Target, a TF-B3 domain-containing protein from Malvaceae (possibly a single domain of it): MGVPPLYSETNEIFSKDLSETDVGVRLSFPMKALKVFQFLEGENKMEFEAADGIGKRWIFGLSKRKARHPKPVLSSGWLAYVRAKGLQIKDRFVLYGDLDNLSTKKRFRVRAQRKVRRPIKLFGKEIHVEEVWVDVEELEGLKREVSRSIL

Starting design, a 91-residue helical minibinder: HFARELREIMREFESLLREIESSPSARRDSEMLYAIALIRAILRELRKIARGAEISLSPSEILAEGRSWFSELRRLYRRFLRRVRRRAASQ

In silico complex, binder last:
């Protein structure tokens, strides 16, 4: 269990449930999130750095088209992130930003989450606990706590 | 007797749930999100039992399991509070 440096101090820019193309090729980037990034004049590509939930830094390439429909995507760095986190279709990707960055450049954080809905026995009955999003890095720890409680 | 003890356990779970849900930090914590879901599931089952749902467990077994779950969930919450304190101290 790691505590990211910006864990409690930033706003969510967006979250997205991953499609097959997102997992296999590139992340389709929401148009609404594009507003927090400033491309150099005439440029349609940039890089940004983000820290994950265990403190590892990732560099992502964000690109858009110069047309009426920019269709932004994360391409470089994205598949390496997918592989490192073991992301699957319908897992959730979350981008956070420090919208109040007064000291330096904007700081970003990313989280990779999976919906958990494992059955548990309550009072002699098998019950499906309500689905919740859990950081993929912490699935092992959470499973241990629940198993111990059952005993 | 059983009905009084059952209501007491349910009130304890409800109080813990309110405390966890009122914390913005808890709403961003994976263990606490699962704890919230689990407390809600436990309360649903206890409410059914309180309404007379048929169950193979004895009253003492129901109460013992309820208390065991509460103890574990409170332990998870205390662990969360330590994480919040450690994070604040590192800033």
């Amino acid at each position: 269990m790691g505590v990211p440096p910006l864990y409690s101090e930033t706003n969510e820019i967006f979250s997205k449930d991953l499609s097959e193309t997102d997992v296999g090729v590139r992340l389709s980037f929401p148009m609404k999130a594009l507003k927090v990034f400033q491309f150099l004049e005439g440029e349609n590509k940039m890089e940004f750095e983000a820290a994950d939930g265990i403190g590892k830094r990732w560099i992502f390439g964000l690109s858009k088209r110069k047309a009426r429909h920019p269709k932004p995507v994360l391409s470089s760095g994205w598949l390496a992130y997918v592989r490192a986190k073991g992301l699957q279709i319908k897992d959730r990707f979350v981008l956070y930003g420090d919208l109040d960055n007064l000291s330096t450049k904007k700081r970003f954080r990313v989280r990779a989450q999976r919906k958990v809905r494992r059955p548990i026995k309550l009072f002699g009955k098998e019950i499906h606990v309500e689905e919740v999003w859990v950081d993929v890095e912490e699935l092992e720890g959470l499973k241990r706590e629940v198993s111990r409680s059952i005993l | 007797h059983f009905a009084r003890e059952l209501r007491e356990i349910m009130r304890e779970f409800e109080s813990l749930l309110r405390e966890i849900e009122s914390s913005p930090s808890a709403r961003r914590d994976s263990e606490m999100l699962y704890a919230i879901a689990l407390i809600r599931a436990i309360l649903r089952e206890l409410r059914k039992i309180a309404r007379g749902a048929e169950i193979s467990l004895s009253p003492s077994e129901i109460l013992a399991e309820g208390r065991s779950w509460f103890s574990e969930l409170r332990r998870l919450y205390r662990r969360f509070l330590r994480r919040v304190r450690r994070r604040a101290a590192s800033q």

The site includes a strand-loop-strand stretch of the target bearing Leu122, Phe123, Lys125 and Ile127, further strand residues such as Val116 and Val132, and a helix that presents Glu138, Leu142, Glu145, Val146 and Ser149. All structures and changes in binding described here are predictions, not measurements. Each step applies its swaps to the incumbent, the best design so far. At the outset this is the starting design, which cannot be placed on the target with confidence.

Step 1 is R28A+Y34W+I62M, one swap each in binder helices 2, 3 and 4, where the old residues have no assignable partners. Predicted annotation for the set: affinity-neutral. A larger aromatic ring, a more flexible hydrophobe and one less positive charge leave the placement unresolved, and the starting design stays.

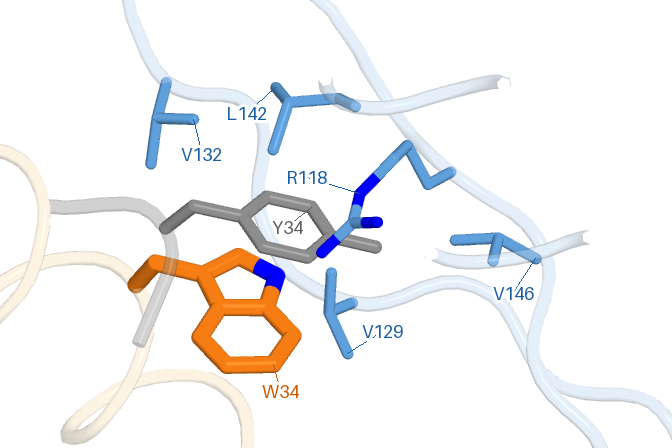
Y34W near target Val129, Val132 and Leu142, with the old side chain gray, the new one orange and target residues blue. Only one of the repeated predictions is pictured each time, with dashes for its possible hydrogen bonds; only those that persist from model to model count as bonds in the text.

Step 2, K48E, reverses a charge in helix 3 at a lysine whose contacts are unknown. According to the structural model, K48E leaves binding to the target essentially unaffected. This reversal alone does not settle the binder into a position, and it is dropped.

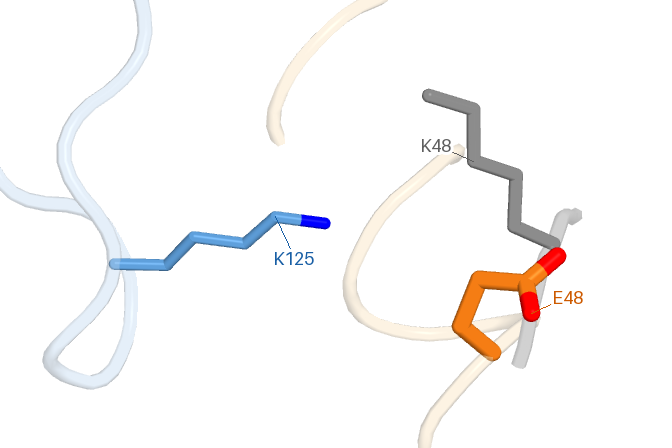
K48E beside target Lys125.

Step 3 is Y34F+L38R+E65K, in helices 3 and 4, again with no known contacts to start from. Should it be adopted, the target is expected to be held more weakly. The variant has no reliable placement either, so the loss cannot be traced to the missing hydroxyl or to either new positive charge.

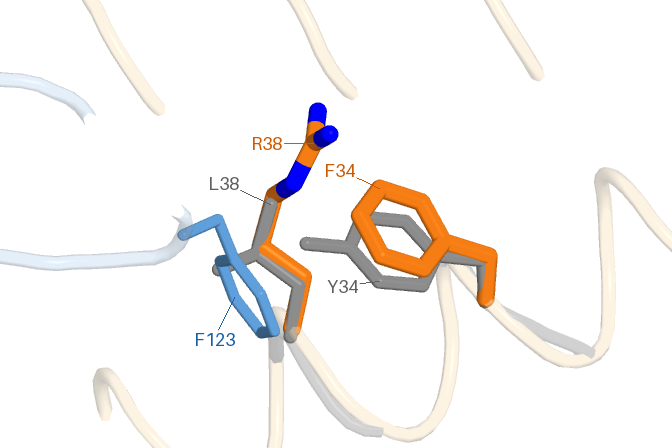
Y34F and L38R with target Phe123, the old binder laid onto the new pose.

Step 4, I62F+E65M+R75S, enlarges a hydrophobe and removes two charges in helix 4, whose partners are undetermined. Should these swaps be made, recognition of the target is predicted to deteriorate. No dependable interface emerges to explain why, and the set is discarded.

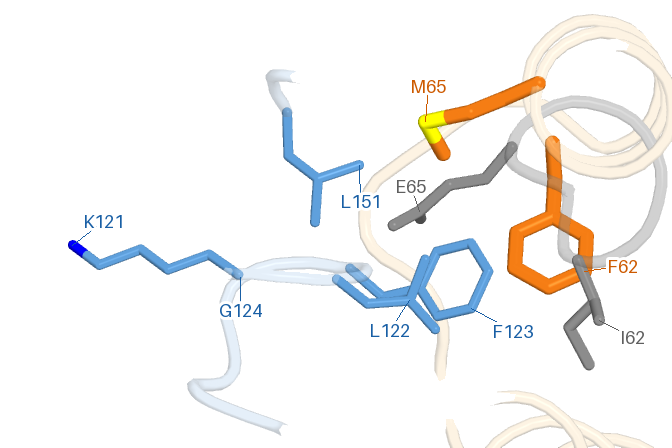
E65M and I62F near target Leu122, Phe123 and Gly124.

Step 5 is R28Q+L46I+L57M, at binder positions in helix 2, helix 3 and a loop, none with established contacts. What happens to modelled binding is that it stays about where it was. Both leucines give way to similar hydrophobes, which may be too mild a change to matter, and the docking remains uncertain.

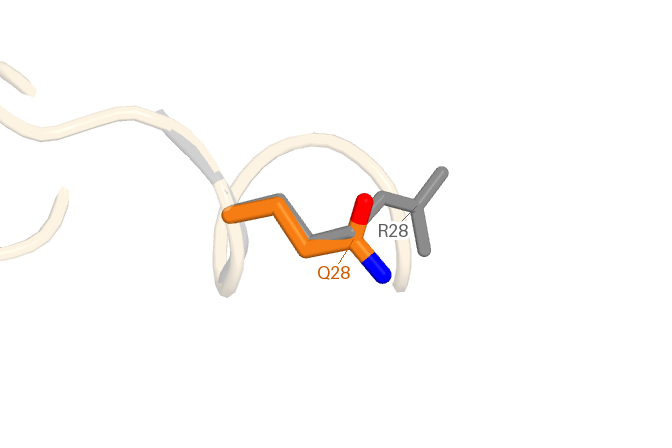
R28Q, the old binder laid onto the new pose, with no target residue near enough to draw.

Step 6, L33R+A37N+G66A, makes helix 3 more polar and adds a methyl group in helix 4; the old contacts are unknown. Computed annotation for these swaps: affinity-neutral. This variant can be placed: binder Ala66 rests against target Phe123, Asn37 grazes target Val129, and Arg33 finds no lasting partner. These contacts bring no clear gain, so the incumbent stands.

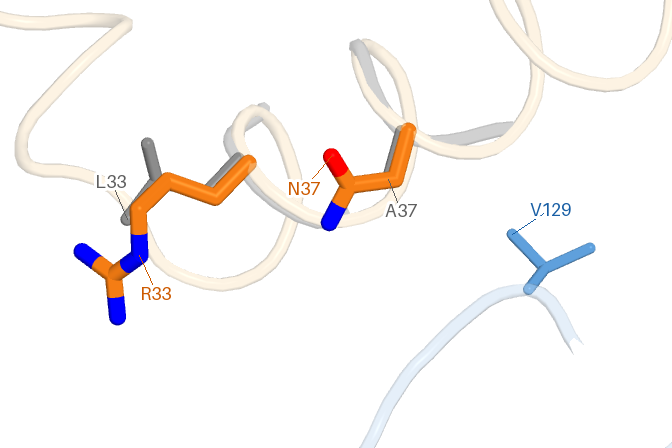
A37N and L33R with target Val129, the old binder laid onto the new pose.

Step 7, R28H, returns to the helix 2 arginine, which has no defined partner. According to the structural model, R28H leaves binding much as it was. His28 makes no consistent contact with the target. Alanine and glutamine here also came in neutral steps, suggesting that the position matters little.

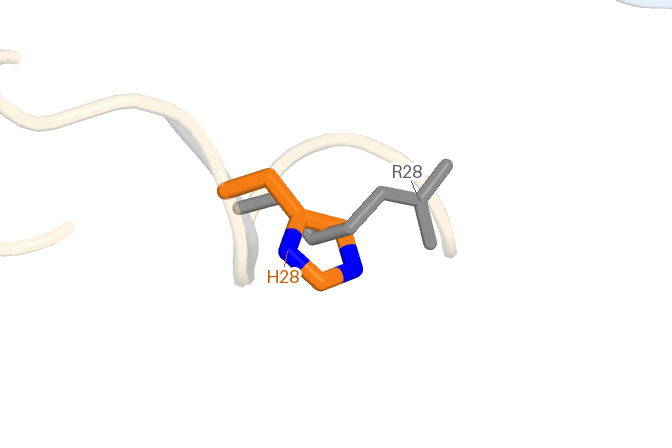
R28H, the old binder laid onto the new pose, with no target residue in drawing range.

Step 8, I42R, replaces a helix 3 isoleucine whose surroundings in the complex are unresolved. Should I42R be adopted, the model has the target held more weakly. There are no trustworthy contacts to consult, though a long, charged side chain may be hard to accommodate here. The starting design is still the incumbent.

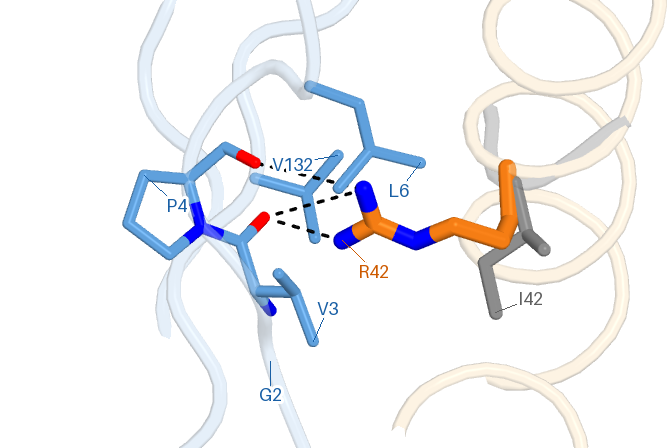
I42R with target Val3, Pro4, Leu6 and Val132, the old binder laid onto the new pose.

Step 9 is S23N+E65Q+E72M, changing a binder loop serine and two helix 4 glutamates, all without assignable contacts. Should these swaps be made, recognition of the target is predicted to improve, and the variant becomes the incumbent. Binder Gln65 lies against target Phe123 and hydrogen-bonds to its backbone, Met72 nestles against target Glu145, Val146 and Ser149, and Asn23 has no steady partner. An amide can donate a hydrogen bond where a carboxylate cannot, and methionine offers a nonpolar surface where glutamate would face another acid. Either could help, but neither swap is tested alone.

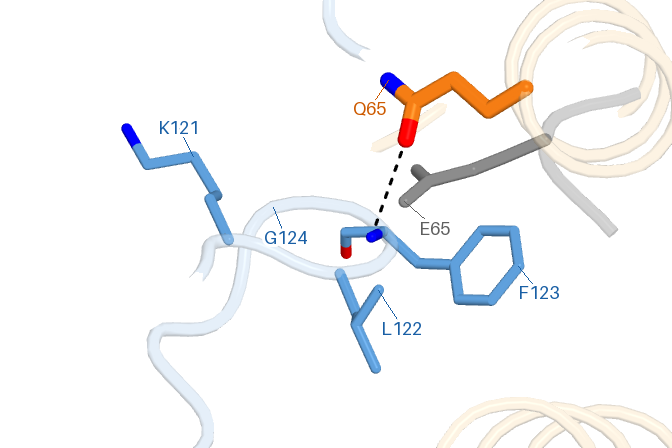
E65Q with target Lys121, Leu122, Phe123 and Gly124.

Step 10 is K48M+I49G+R75M. In the new incumbent, Lys48 sits near the like charge of target Lys125, Ile49 leans on target Phe123, and Arg75 forms a salt bridge with target Glu145 while lying near target Arg148. What happens to predicted binding is that it goes down. The placement becomes uncertain again. Losing a hydrophobic contact and a salt bridge, and putting glycine in a helix, probably outweighs any relief from repulsion.

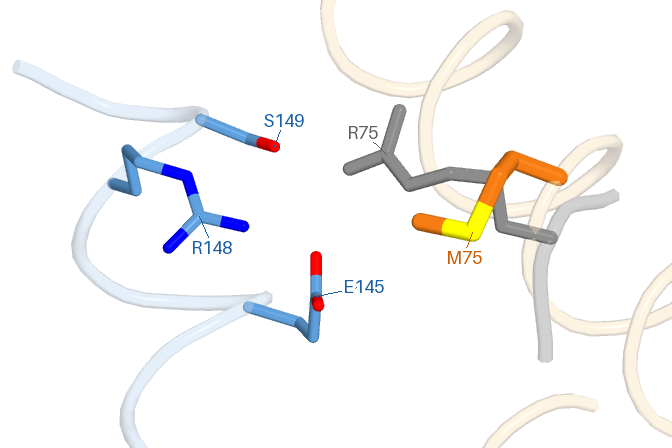
R75M with target Glu145, Arg148 and Ser149.

Step 11, D29S, removes a binder loop aspartate that lies near another negative charge, target Glu138. Predicted annotation for D29S: affinity-neutral. Ser29 has no regular contact with the target. The repulsion from this position may be weak, perhaps because a loop can move aside, and the swap is not kept.

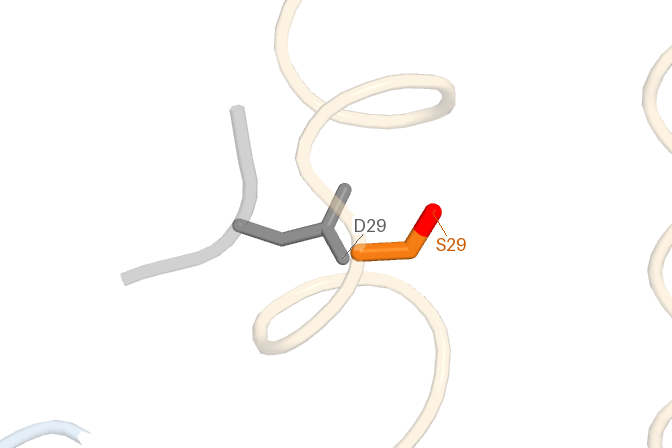
D29S, with no target residue close enough to be shown.

Step 12, E31R+Y34K+L38R, puts three positive charges on helix 3. Binder Glu31 is near target Glu138, Tyr34 covers target Val116, Val132 and Leu142, and Leu38 just brushes target Ile120, Leu122 and Val129. According to the structural model, the set greatly decreases binding to the target. No reliable pose survives. Lysine is a poor stand-in for an aromatic ring on a nonpolar patch, which makes Y34K a suspect, but L38R also figures in the loss at step 3 and the effects cannot be separated.

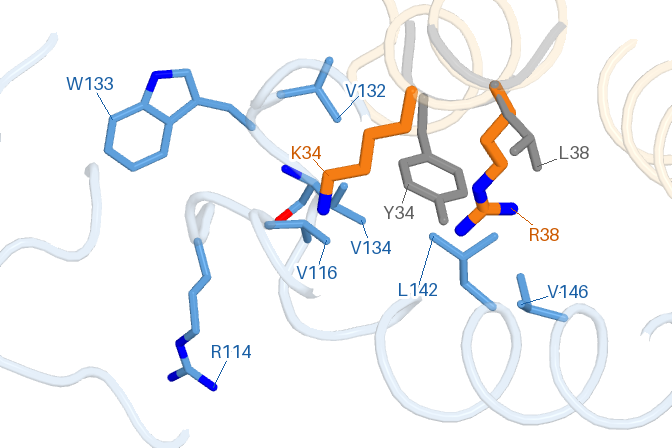
Y34K and L38R with target Val116, Val132 and Leu142, the variant laid onto the earlier design's pose.

Step 13 is R79K+R83E+A88P, all in helix 4. Binder Arg79 and Arg83 form salt bridges with target Glu145 and Glu138 respectively, while Ala88 has no stable contact. Should the set be adopted, the target is expected to be held more weakly. The binder loses its defined position. Plausible causes include an acid facing target Glu138, the shorter reach of lysine, and a proline disturbing the end of the helix.

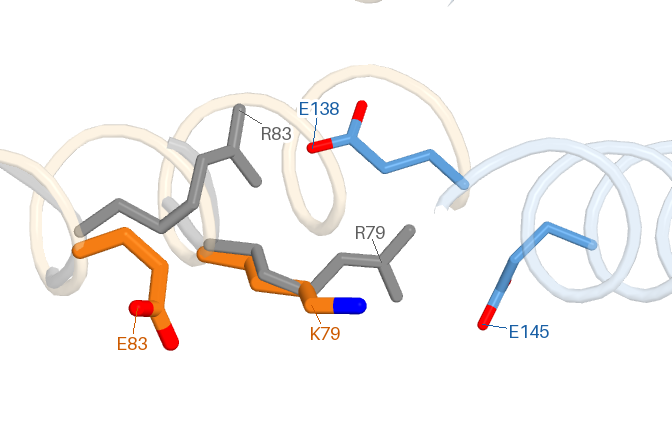
R79K and R83E with target Glu138 and Glu145, the variant laid onto the earlier design's pose.

Step 14, K48L+R79F+R83K, changes the same two salt-bridging arginines along with the binder lysine near target Lys125. Should these swaps be made, modelled recognition of the target deteriorates. The new contacts cannot be determined. Phenylalanine cannot form an ion pair with target Glu145, and lysine may substitute imperfectly at position 83, although no single swap can be blamed.

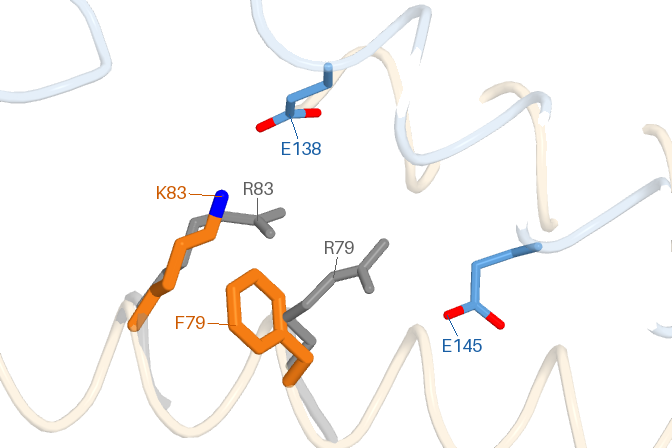
R79F and R83K with target Glu138 and Glu145, the variant laid onto the earlier design's pose.

Step 15, E45D, shortens a helix 3 side chain by one methylene. Binder Glu45 lies along target Phe123 and Ile127 and makes a salt bridge with target Lys125. What happens to computed binding with E45D is that it goes down sharply. The complex is no longer well defined. Since the charge is unchanged, reach and packing probably matter, and aspartate's weaker preference for helices may add to the cost.

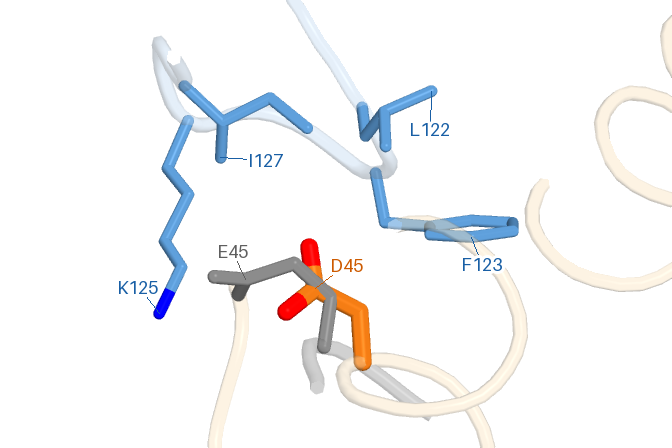
E45D with target Leu122, Phe123, Lys125 and Ile127.

Step 16, E45P, replaces that same glutamate, the partner of target Phe123, Lys125 and Ile127. Predicted annotation for E45P: strongly affinity-reducing. Again the binder cannot be placed. Proline carries no charge and tends to kink a helix, so it likely costs both the salt bridge and the local shape. Glu45 stays.

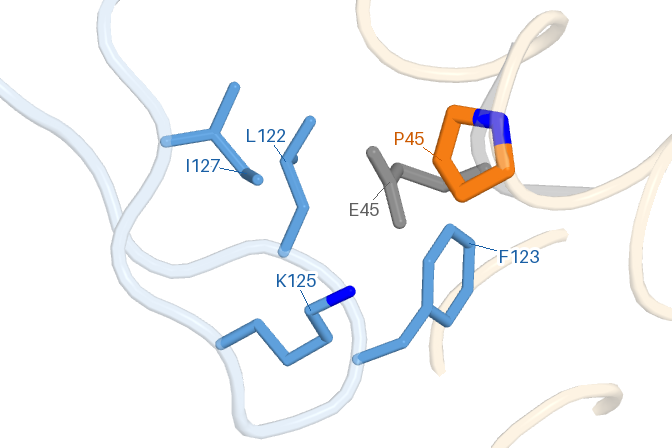
E45P with target Phe123, Lys125 and Ile127, the variant laid onto the earlier design's pose.

Step 17, E31V, changes the helix 3 glutamate that sits close to target Glu138. According to the structural model, E31V greatly increases binding to the target, and it joins the incumbent. Val31 now presses against target Glu138. Elsewhere, binder Asp29 is no longer near that acid, and Met72 loses touch with target Ser149. The likely explanation is that a repulsion has become a packing contact. D29S made no such contact, which may be why removing that charge did so little.

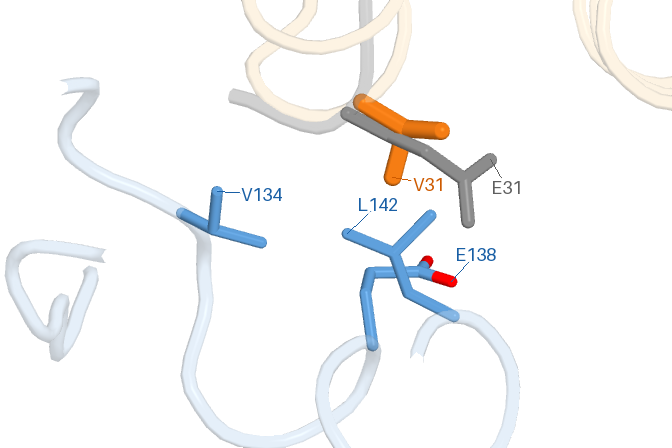
E31V with target Val134, Glu138 and Leu142.

Step 18 is I42S+E54P+W69L. Binder Ile42 contacts target Leu122 and Phe123, Glu54 is in a loop with no steady partner, and Trp69 in helix 4 spreads over target Ile120, Leu122, Val146, Ser149 and Ile150. Should the set be adopted, the target is predicted to be held more tightly, so all three swaps are kept. Ser42 only skims the old partners, Leu69 retains just target Leu122, and Pro54 remains unengaged.

New contacts appear elsewhere: binder Ala41 meets target Val129, and binder Arg44 and Ser56 hydrogen-bond to the backbone of target His128 and Gly124 respectively, while binder Ile55 leaves target Phe123. Smaller side chains may let this stretch of the target seat differently, and proline may stiffen the binder loop, but the credit cannot be divided.

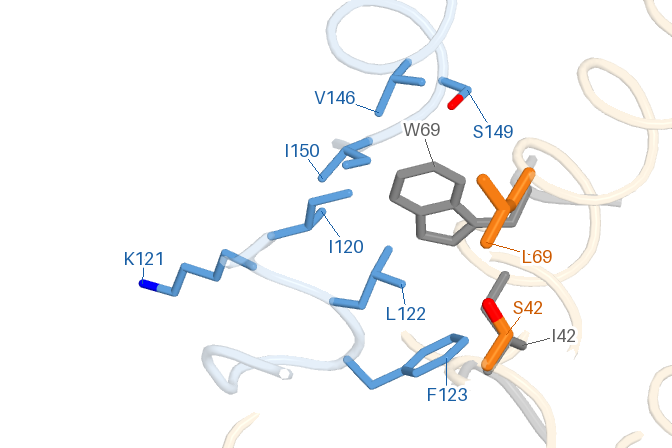
W69L and I42S with target Ile120, Leu122, Phe123, Val146 and Ile150.

The best design overall carries S23N+E31V+I42S+E54P+E65Q+W69L+E72M. It has a confidently modelled interface and is predicted to bind far better than the start.

Final design: HFARELREIMREFESLLREIESNPSARRDSVMLYAIALIRASLRELRKIARGAPISLSPSEILAQGRSLFSMLRRLYRRFLRRVRRRAASQ

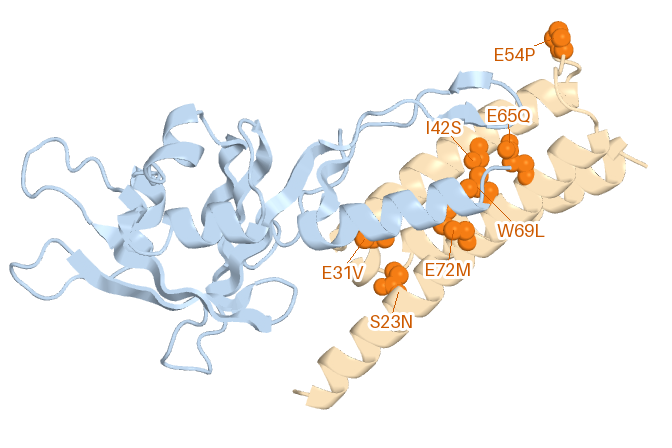
The whole final complex, with the target pale blue, the binder pale orange and side chains that differ from the start as orange spheres.

The predictions favor a binder that surrounds target Phe123 with nonpolar side chains, here Leu46, Ile49, Leu57 and Ile62, and offers hydrogen bonds to the nearby target backbone through Gln65, Ser56 and Arg44. The clearest evidence comes from single swaps at two binder positions. Position 45 does best with glutamate, long enough to lie on target Phe123 and Ile127 while pairing with target Lys125. Position 31 does much better with a small hydrophobe than with an acid against target Glu138.

Grouped swaps give more tentative support to an aromatic residue at binder position 34 over target Val116, Val132 and Leu142, methionine at 72 against the target helix, and arginines at 75 and 79 for target Glu145. Bulk is not always needed, since serine at binder position 42 and leucine at 69 belong to a predicted gain despite touching less of the target.

The predictions argue against acids on the binder helices facing target Glu138 or Glu145, aspartate or proline at position 45, and arginine at 42. With less certainty, they also disfavor positive charges at binder positions 34 and 38, glycine at 49, and giving up the arginines that pair with the target's acidic helix.